# Reshaping a nanobody against muconolactone delta-isomerase

The surface this nanobody covers on a Bacteroidota muconolactone delta-isomerase combines a helical face, nearby strands and their connecting loops, with hydrophobic side chains lying among polar and charged ones. All structures and effects on binding described here come from computational prediction, not measurement.

Target: MKIKHLQFSILFVILLFSNTIFSQSNSNKMEQSGTPKAENRIQAILTLDMENIPSNFQEIIKHEQEVVAKWKAEGILESLFLRQTKNGAVLIFKGVDEEKVKELMVTLPLYKLKKSVEYFSLIKQF

Starting nanobody: QVQLQESGGGLVQAGESLRLSCAASGGTFGIQAMGWFRQAPGKEREFVASITWNGGSTYAMDFVKGRFTISRDNSKNTLYLQMNSLKPEDTAVYYCAAGRSFLGLLVYDDIDYWGQGTQVTVSS

Modelled complex:
Amino acid sequence: MKIKHLQFSILFVILLFSNTIFSQSNSNKMEQSGTPKAENRIQAILTLDMENIPSNFQEIIKHEQEVVAKWKAEGILESLFLRQTKNGAVLIFKGVDEEKVKELMVTLPLYKLKKSVEYFSLIKQF
Amino acid sequence: QVQLQESGGGLVQAGESLRLSCAASGGTFGIQAMGWFRQAPGKEREFVASITWNGGSTYAMDFVKGRFTISRDNSKNTLYLQMNSLKPEDTAVYYCAAGRSFLGLLVYDDIDYWGQGTQVTVSS
């Protein structure tokens, strides 16, 4: 029996501190041409082959959720969507460029089940 | 709060079939998948099969593929596991589970609701 379902408040507090620290770090630096603007996003559209679920998938998914939670706490993963019509997800990244997103995506435990991944650079309007 | 009640377990001979049922009652807010886990004596609870809340996708482990079929009746809020060609190694307590899904699958640490379990015993 797991006892971790009271973690929502803690994650919210961690995200607030992470955003504050990130914001302070950026304000103390010289302007860097490689730092994405606040409105910039990278969308990753991941399609997975889920026809043959590996025998250790519970361990793989647990590790996947830990990686995603870390990115959320660091403030670089803004949104995660499950795809309704295909096996996979859509991830929206903030504060990192496309090259960094590609590096991050290959570290996902489920990436080895990748059928395809597509990347789009976006400017958030609202 | 969701309550899950399993039924349909019992003692059967190898090669026979059983159908497990899991009736869900109460509010279903936040449920994205339902499924079955099983626990044999001395072992950890292991995933067997799941179905997305809207019934669009099913997933099952290789050790039960072709033998077990998961299904759901939305009009009755009931989850089923049809177990055919049962083997002694299928002997376990079977638990109905519901919770958030990750990519359509139930993850053990994210299960929000568990049933009480129903014993399945398969004799050789």
């Amino acid at each position: 029996m797991k006892i971790k379902h009271l973690q929502f408040s803690i994650l919210f507090v961690i995200l607030l501190f992470s955003n504050t620290i990130f914001s302070q770090s950026n304000s103390n630096k010289m302007e860097q041409s490689g730092t994405p603007k606040a409105e910039n996003r990278i969308q990753a559209i991941l399609t997975l082959d889920m026809e043959n679920i590996p025998s250790n998938f519970q361990e793989i998914i647990k590790h996947e959720q830990e990686v995603v939670a870390k990115w959320k706490a660091e403030g670089i993963l803004e949104s995660l969507f499950l795809r309704q019509t295909k096996n996979g997800a859509v991830l929206i990244f903030k504060g990192v460029d496309e090259e960094k997103v590609k590096e991050l995506m290959v570290t996902l435990p489920l990436y080895k089940l990748k059928k395809s991944v597509e990347y789009f650079s976006l400017i958030k309007q609202f | 709060q969701v309550q899950l009640q399993e039924s349909g377990g019992g003692l059967v001979q190898a090669g026979e079939s059983l159908r497990l049922s899991c009736a869900a009652s109460g509010g279903t807010f936040g449920i994205q998948a339902m499924g079955w886990f099983r626990q044999a004596p001395g072992k950890e609870r292991e995933f067997v099969a799941s179905i997305t809340w809207n019934g669009g996708s099913t997933y099952a482990m290789d050790f039960v593929k072709g033998r077990f079929t998961i299904s759901r009746d939305n009009s009755k809020n009931t989850l089923y596991l049809q177990m055919n060609s049962l083997k002694p190694e299928d002997t376990a307590v079977y638990y109905c589970a519901a919770g958030r899904s990750f990519l359509g699958l139930l993850v053990y640490d994210d299960i929000d609701y568990w049933g009480q379990g129903t014993q399945v015993t398969v004799s050789s």

Residues are numbered sequentially along each chain, not by an antibody scheme. The binder's CDR3 lies across target I61, K62 and Q65, and its backbone hydrogen-bonds to target Q58. CDR2 and the framework cover the region around target I53 and F57. Substitutions always refer to the binder, and each variant is made from and compared with the best design so far.

## Variant 1: S57->R + L103->Y

S57 in CDR2 has no steady contact, while L103 in CDR3 packs against target L82 and G88. There is reason to expect that this pair strengthens binding, and both substitutions are carried forward.

R57 reaches a target loop, hydrogen-bonding to N87 and the backbone of Q84 and K86. Y103 packs against target L48, G88, A89 and L110 and hydrogen-bonds to target E64. The longer reach of either side chain could explain the gain.

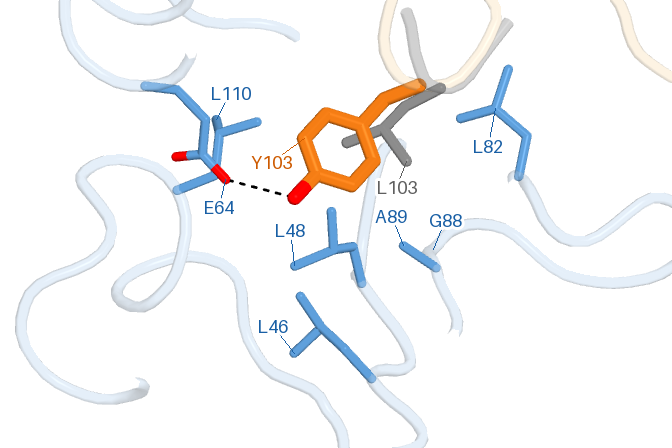
L103->Y near target L48, E64, L82 and A89, with the old side chain gray, the new one orange and target residues blue. In every panel, a dashed line is a polar contact in that particular model; the text counts only contacts that most of the models share.

## Variant 2: R57->K + Y59->D + F102->W + L105->K

R57 holds the target loop, and Y59 touches target M50, I53 and N87. F102 lies on target I61, E64, Q65 and V68, and L105 on target M50 and F57. With these substitutions, the binder is predicted to grip less well.

K57 and D59 make only glancing contacts, although W102 reaches target L80 and L82. Lost hydrogen bonds may be responsible, as may the charge that K105 brings against hydrophobic target M50, I53 and F57.

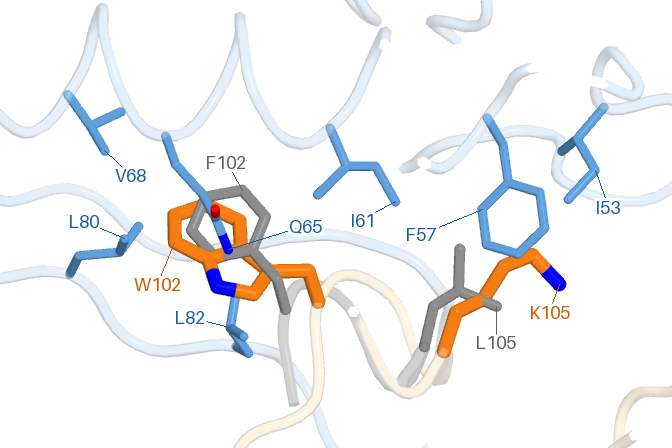
F102->W and L105->K with target I53, F57, I61, V68 and L80.

## Variant 3: D110->N

D110 hydrogen-bonds to target Q65, and this substitution replaces its carboxylate with a neutral amide. What follows in the model is impaired binding.

N110 keeps the hydrogen bond, so the contacts do not explain the loss.

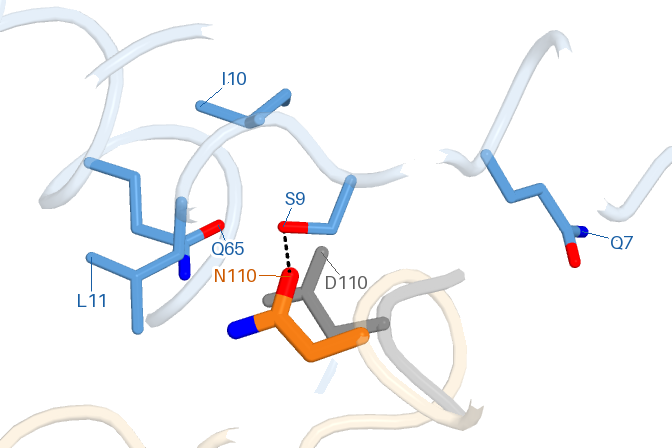
D110->N with target Q7, L11 and Q65.

## Variant 4: N54->D + R57->L + G104->Y + D109->S

N54 and G104 graze target Q84 and L82, respectively. R57 bonds to the target loop, and D109 forms a salt bridge with target K62. This variant is expected to bind far worse.

The model cannot place it reliably. Removing two polar anchors while putting a large ring in place of glycine offers several possible causes.

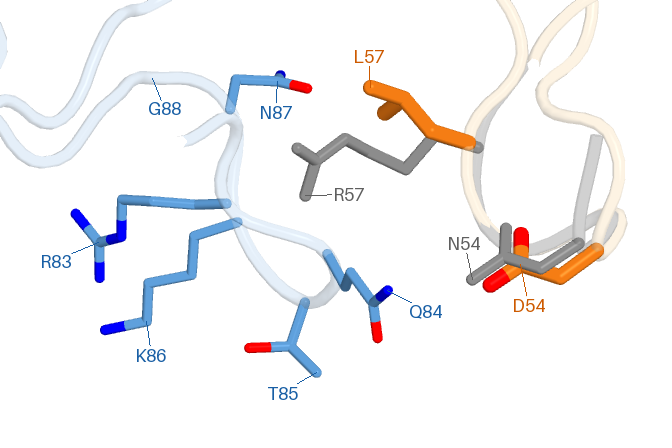
R57->L and N54->D laid onto the earlier design's pose, near target Q84, K86 and N87.

## Variant 5: S101->H + Y103->G

S101 only brushes target L82, whereas Y103 packs broadly and bonds to target E64. The pair is a large predicted loss for binding.

No dependable complex emerges. Glycine probably leaves a gap and loosens CDR3, though the bulkier histidine may also interfere.

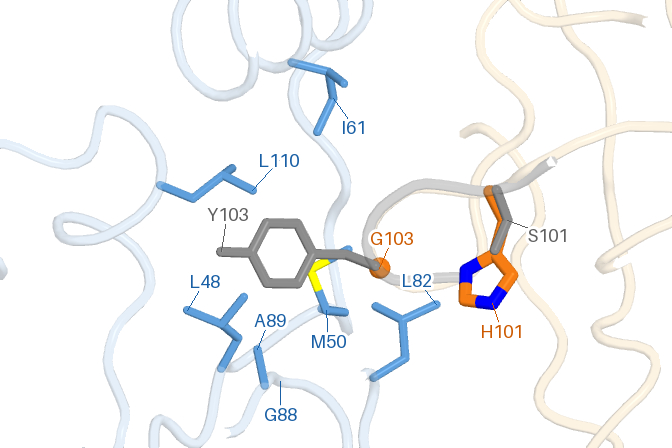
Y103->G and S101->H laid onto the earlier design's pose, near target L48, L82 and A89.

## Variant 6: N54->S + G99->A + Y103->L + I111->V

N54 lightly touches target Q84, G99 and I111 have no steady contacts, and Y103 reaches target L48, E64 and A89. The modelled interaction loses much of its strength against the best design so far.

The binding position becomes uncertain. Leucine already occupied position 103 in the starting complex, so suspicion falls on the other changes or the combination. G99, for example, may help shape CDR3.

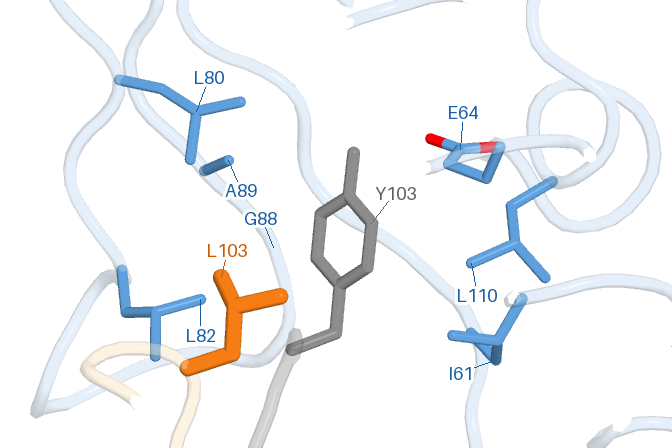
Y103->L laid onto the earlier design's pose, near target E64, L82 and A89.

## Variant 7: L106->H

L106 hydrogen-bonds to target Q58 through its backbone. There is reason to expect that histidine here makes binding much weaker.

The model finds no convincing arrangement. Histidine has the same backbone groups, so the leucine side chain probably matters indirectly, perhaps by holding the loop in position.

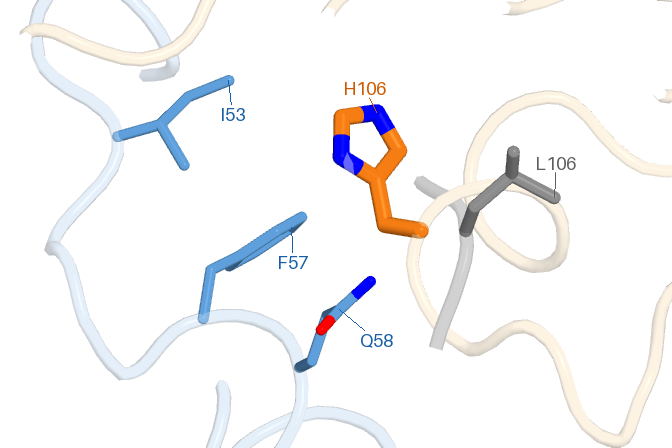
L106->H with target I53, F57 and Q58.

## Variant 8: S101->T + G104->P

Both S101 and G104 sit just within reach of target L82. With this pair, the binder's predicted grip is far worse.

Its placement is unresolved. Proline restricts the backbone where glycine allows unusual angles, which could distort CDR3, but a contribution from threonine cannot be excluded.

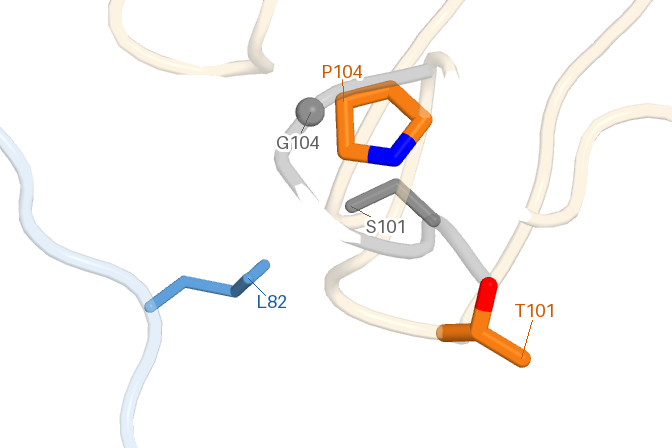
S101->T and G104->P laid onto the earlier design's pose, beside target L82.

## Variant 9: D109->V

D109 pairs with the positive charge of target K62, and the substitution makes this position hydrophobic. The computed result is impaired binding.

V109 merely grazes target Q65. As this is the only substitution, the missing salt bridge is the likely cause.

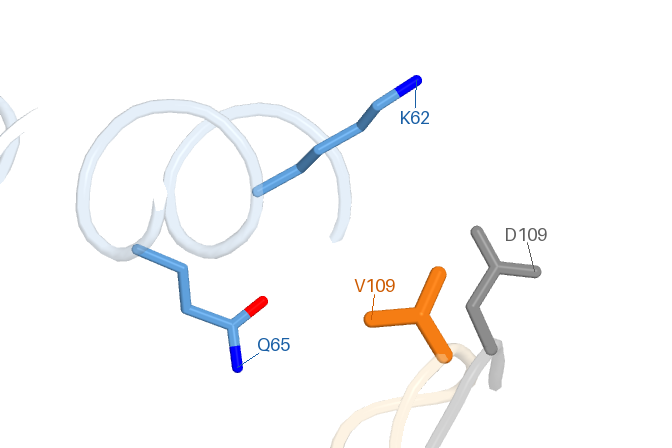
D109->V with target K62 and Q65.

## Variant 10: Y103->N + L106->I + V107->F + Y108->D

Y103 packs around target A89, V107 rests on target I61, and the backbones of L106 and Y108 bond to target Q58. This variant is predicted to bind far worse.

No reliable complex is obtained. Changing three consecutive residues may disturb the segment that meets target Q58, while asparagine offers less packing surface than tyrosine.

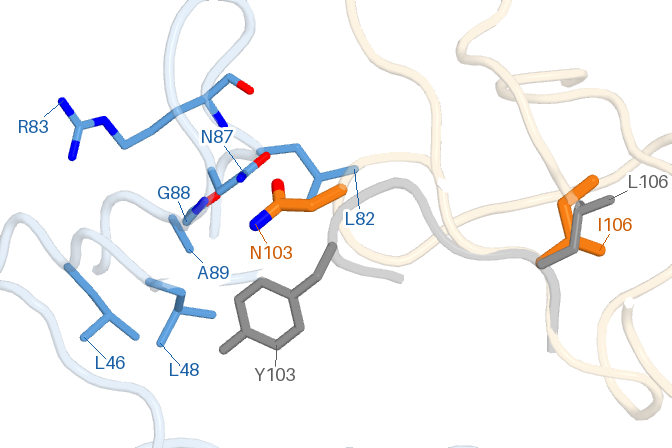
Y103->N and L106->I laid onto the earlier design's pose, near target L48, L82 and A89.

## Variant 11: Y59->T + D110->T

Y59 packs on target M50 and I53 and bonds to target N87, while D110 bonds to target Q65. The two threonines are a predicted loss for binding.

T59 retains only target I53, and T110 has no steady partner. The salt bridge from D109 to target K62 also disappears. These polar losses seem to outweigh the new packing by CDR3 on target Q58 and I61.

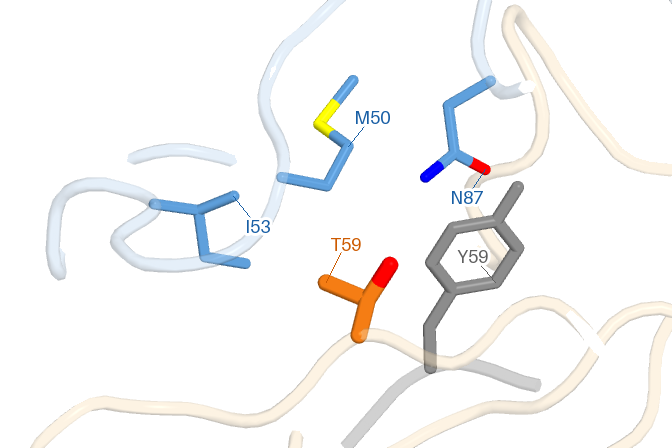
Y59->T with target M50, I53 and N87.

## Variant 12: R57->L + Y103->L

R57 hydrogen-bonds to the target loop and Y103 to target E64. The modelled interaction keeps about the strength of the best design so far, which stays in place.

L57 packs on target Q84 and K86, and L103 on target A89. Meanwhile F102 gains target L80 and L105 gains target I61. Packing may compensate for the lost hydrogen bonds. Neither leucine is therefore likely, by itself, to explain variant 4 or 6.

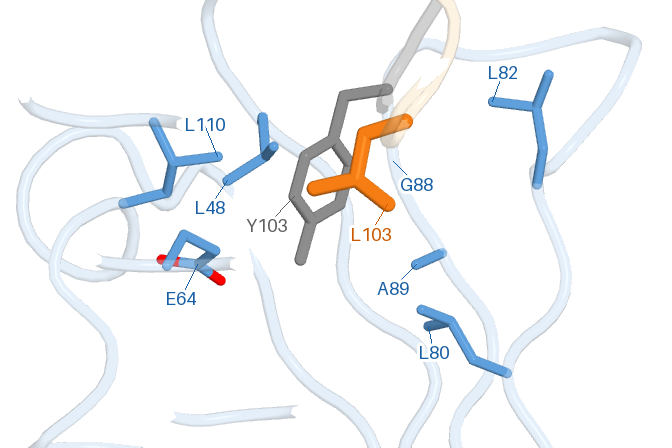
Y103->L with target L48, E64, L80 and A89.

## Variant 13: Y59->L + S101->A + Y103->L + D110->N

Y59 touches target M50, I53 and N87, and S101 skims target L82. Y103 and D110 bond to target E64 and Q65, respectively. There is reason to expect stronger binding from this combination, and all four substitutions are carried forward.

L59 packs on target I53 and F57, L103 meets target L80, A101 has no steady contact, and N110 keeps its bond. Framework D62 gains a hydrogen bond to the backbone of target I53. A better overall fit is plausible, but no single substitution can be credited, and D110->N alone was unfavorable in variant 3.

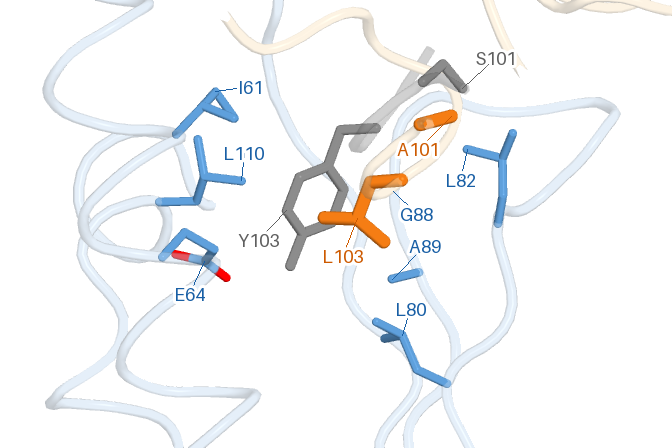
Y103->L and S101->A with target I61, E64, L80 and L82.

## Variant 14: R100->N + L105->P

R100 has no steady contact, and L105 now packs on target F57 and I61. With these substitutions, the binder is expected to grip far less well.

The model cannot settle on a complex. Proline may bend the backbone next to L106, though R100 could also have a structural role.

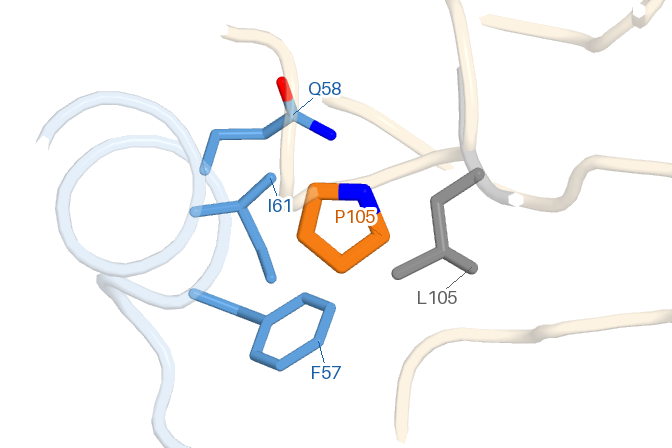
L105->P laid onto the earlier design's pose, near target F57, Q58 and I61.

## Variant 15: F102->S + D109->E

F102 covers target E64, Q65, V68 and L80, and D109 pairs with target K62. What follows from changing both is a severe predicted impairment.

Placement is again uncertain. Glutamate preserves the charge, making the loss of the aromatic ring the likelier cause, although its extra length might also disturb the salt bridge.

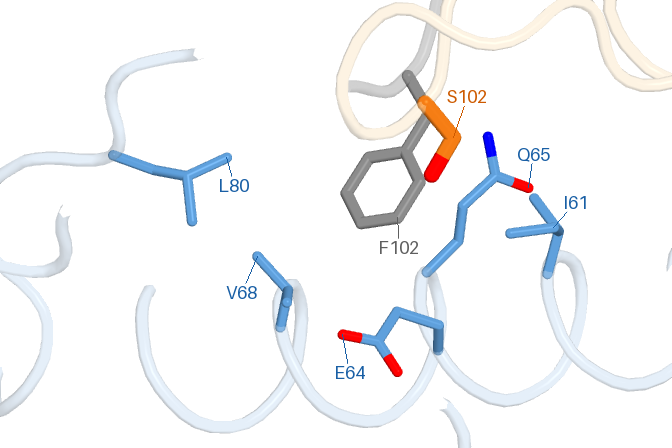
F102->S with target I61, E64, Q65, V68 and L80.

## Variant 16: L105->V

L105 lies against target F57 and I61. The valine variant is predicted to bind far better, and the substitution is kept.

V105 packs only on target F57, so added contact at this position does not explain the gain. A shorter, beta-branched side chain may let CDR3 seat more comfortably while remaining hydrophobic.

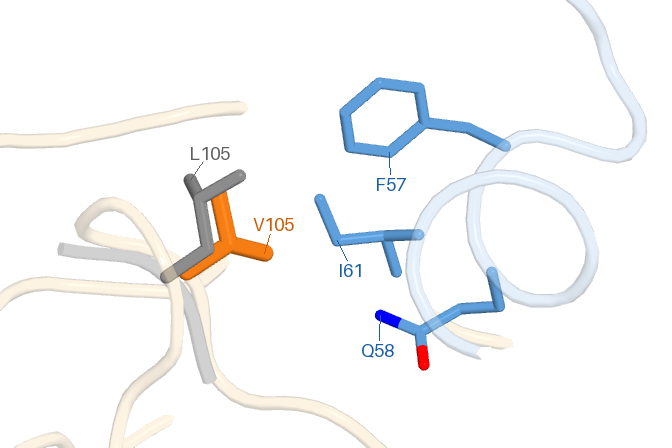
L105->V with target F57, Q58 and I61.

## The resulting design

Variant 16 is the best design overall, with a confidently modelled interface and far better predicted binding than the start. It carries S57->R + Y59->L + S101->A + L105->V + D110->N, with position 103 back to leucine.

Final nanobody: QVQLQESGGGLVQAGESLRLSCAASGGTFGIQAMGWFRQAPGKEREFVASITWNGGRTLAMDFVKGRFTISRDNSKNTLYLQMNSLKPEDTAVYYCAAGRAFLGVLVYDNIDYWGQGTQVTVSS

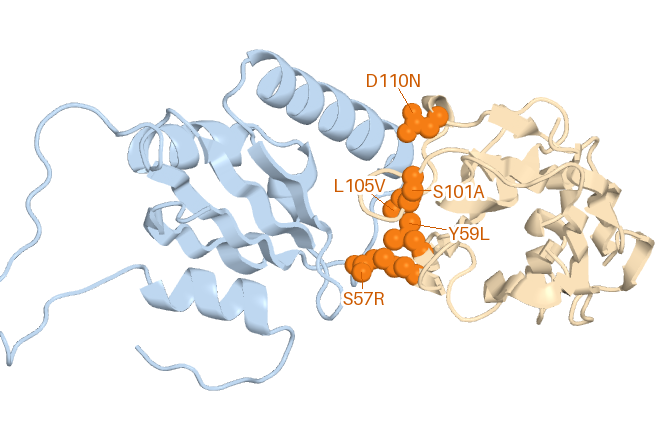
The final complex, with the target pale blue, the binder pale orange and side chains that differ from the start as orange spheres.

## What this target wants from a binder

The predictions favor hydrophobic coverage of two patches. Binder L59, M61 and V105 cover the patch formed by target I53 and F57, with compact valine preferred to leucine at 105. Aromatic F102 spans target I61, V68 and L80, supported by L103 and V107. Tyrosine is also accommodated at 103.

Around these patches, the predictions favor an aspartate at 109 facing target K62, a hydrogen-bonding side chain at 110 for target Q65, and an undisturbed backbone at 106 and 108 for target Q58. R57 bonds to target N87 and the backbone of target R83, although leucine is tolerated there in one combination. Framework D62 and K65 hold the target backbone at I53 and E51.

The clearest changes to avoid are histidine at 106 and valine at 109, each unfavorable alone, as is asparagine at 110 without its accompanying changes. Combined substitutions also suggest avoiding proline at 104 or 105, charge at 59 or 105, and very small residues at 102 or 103.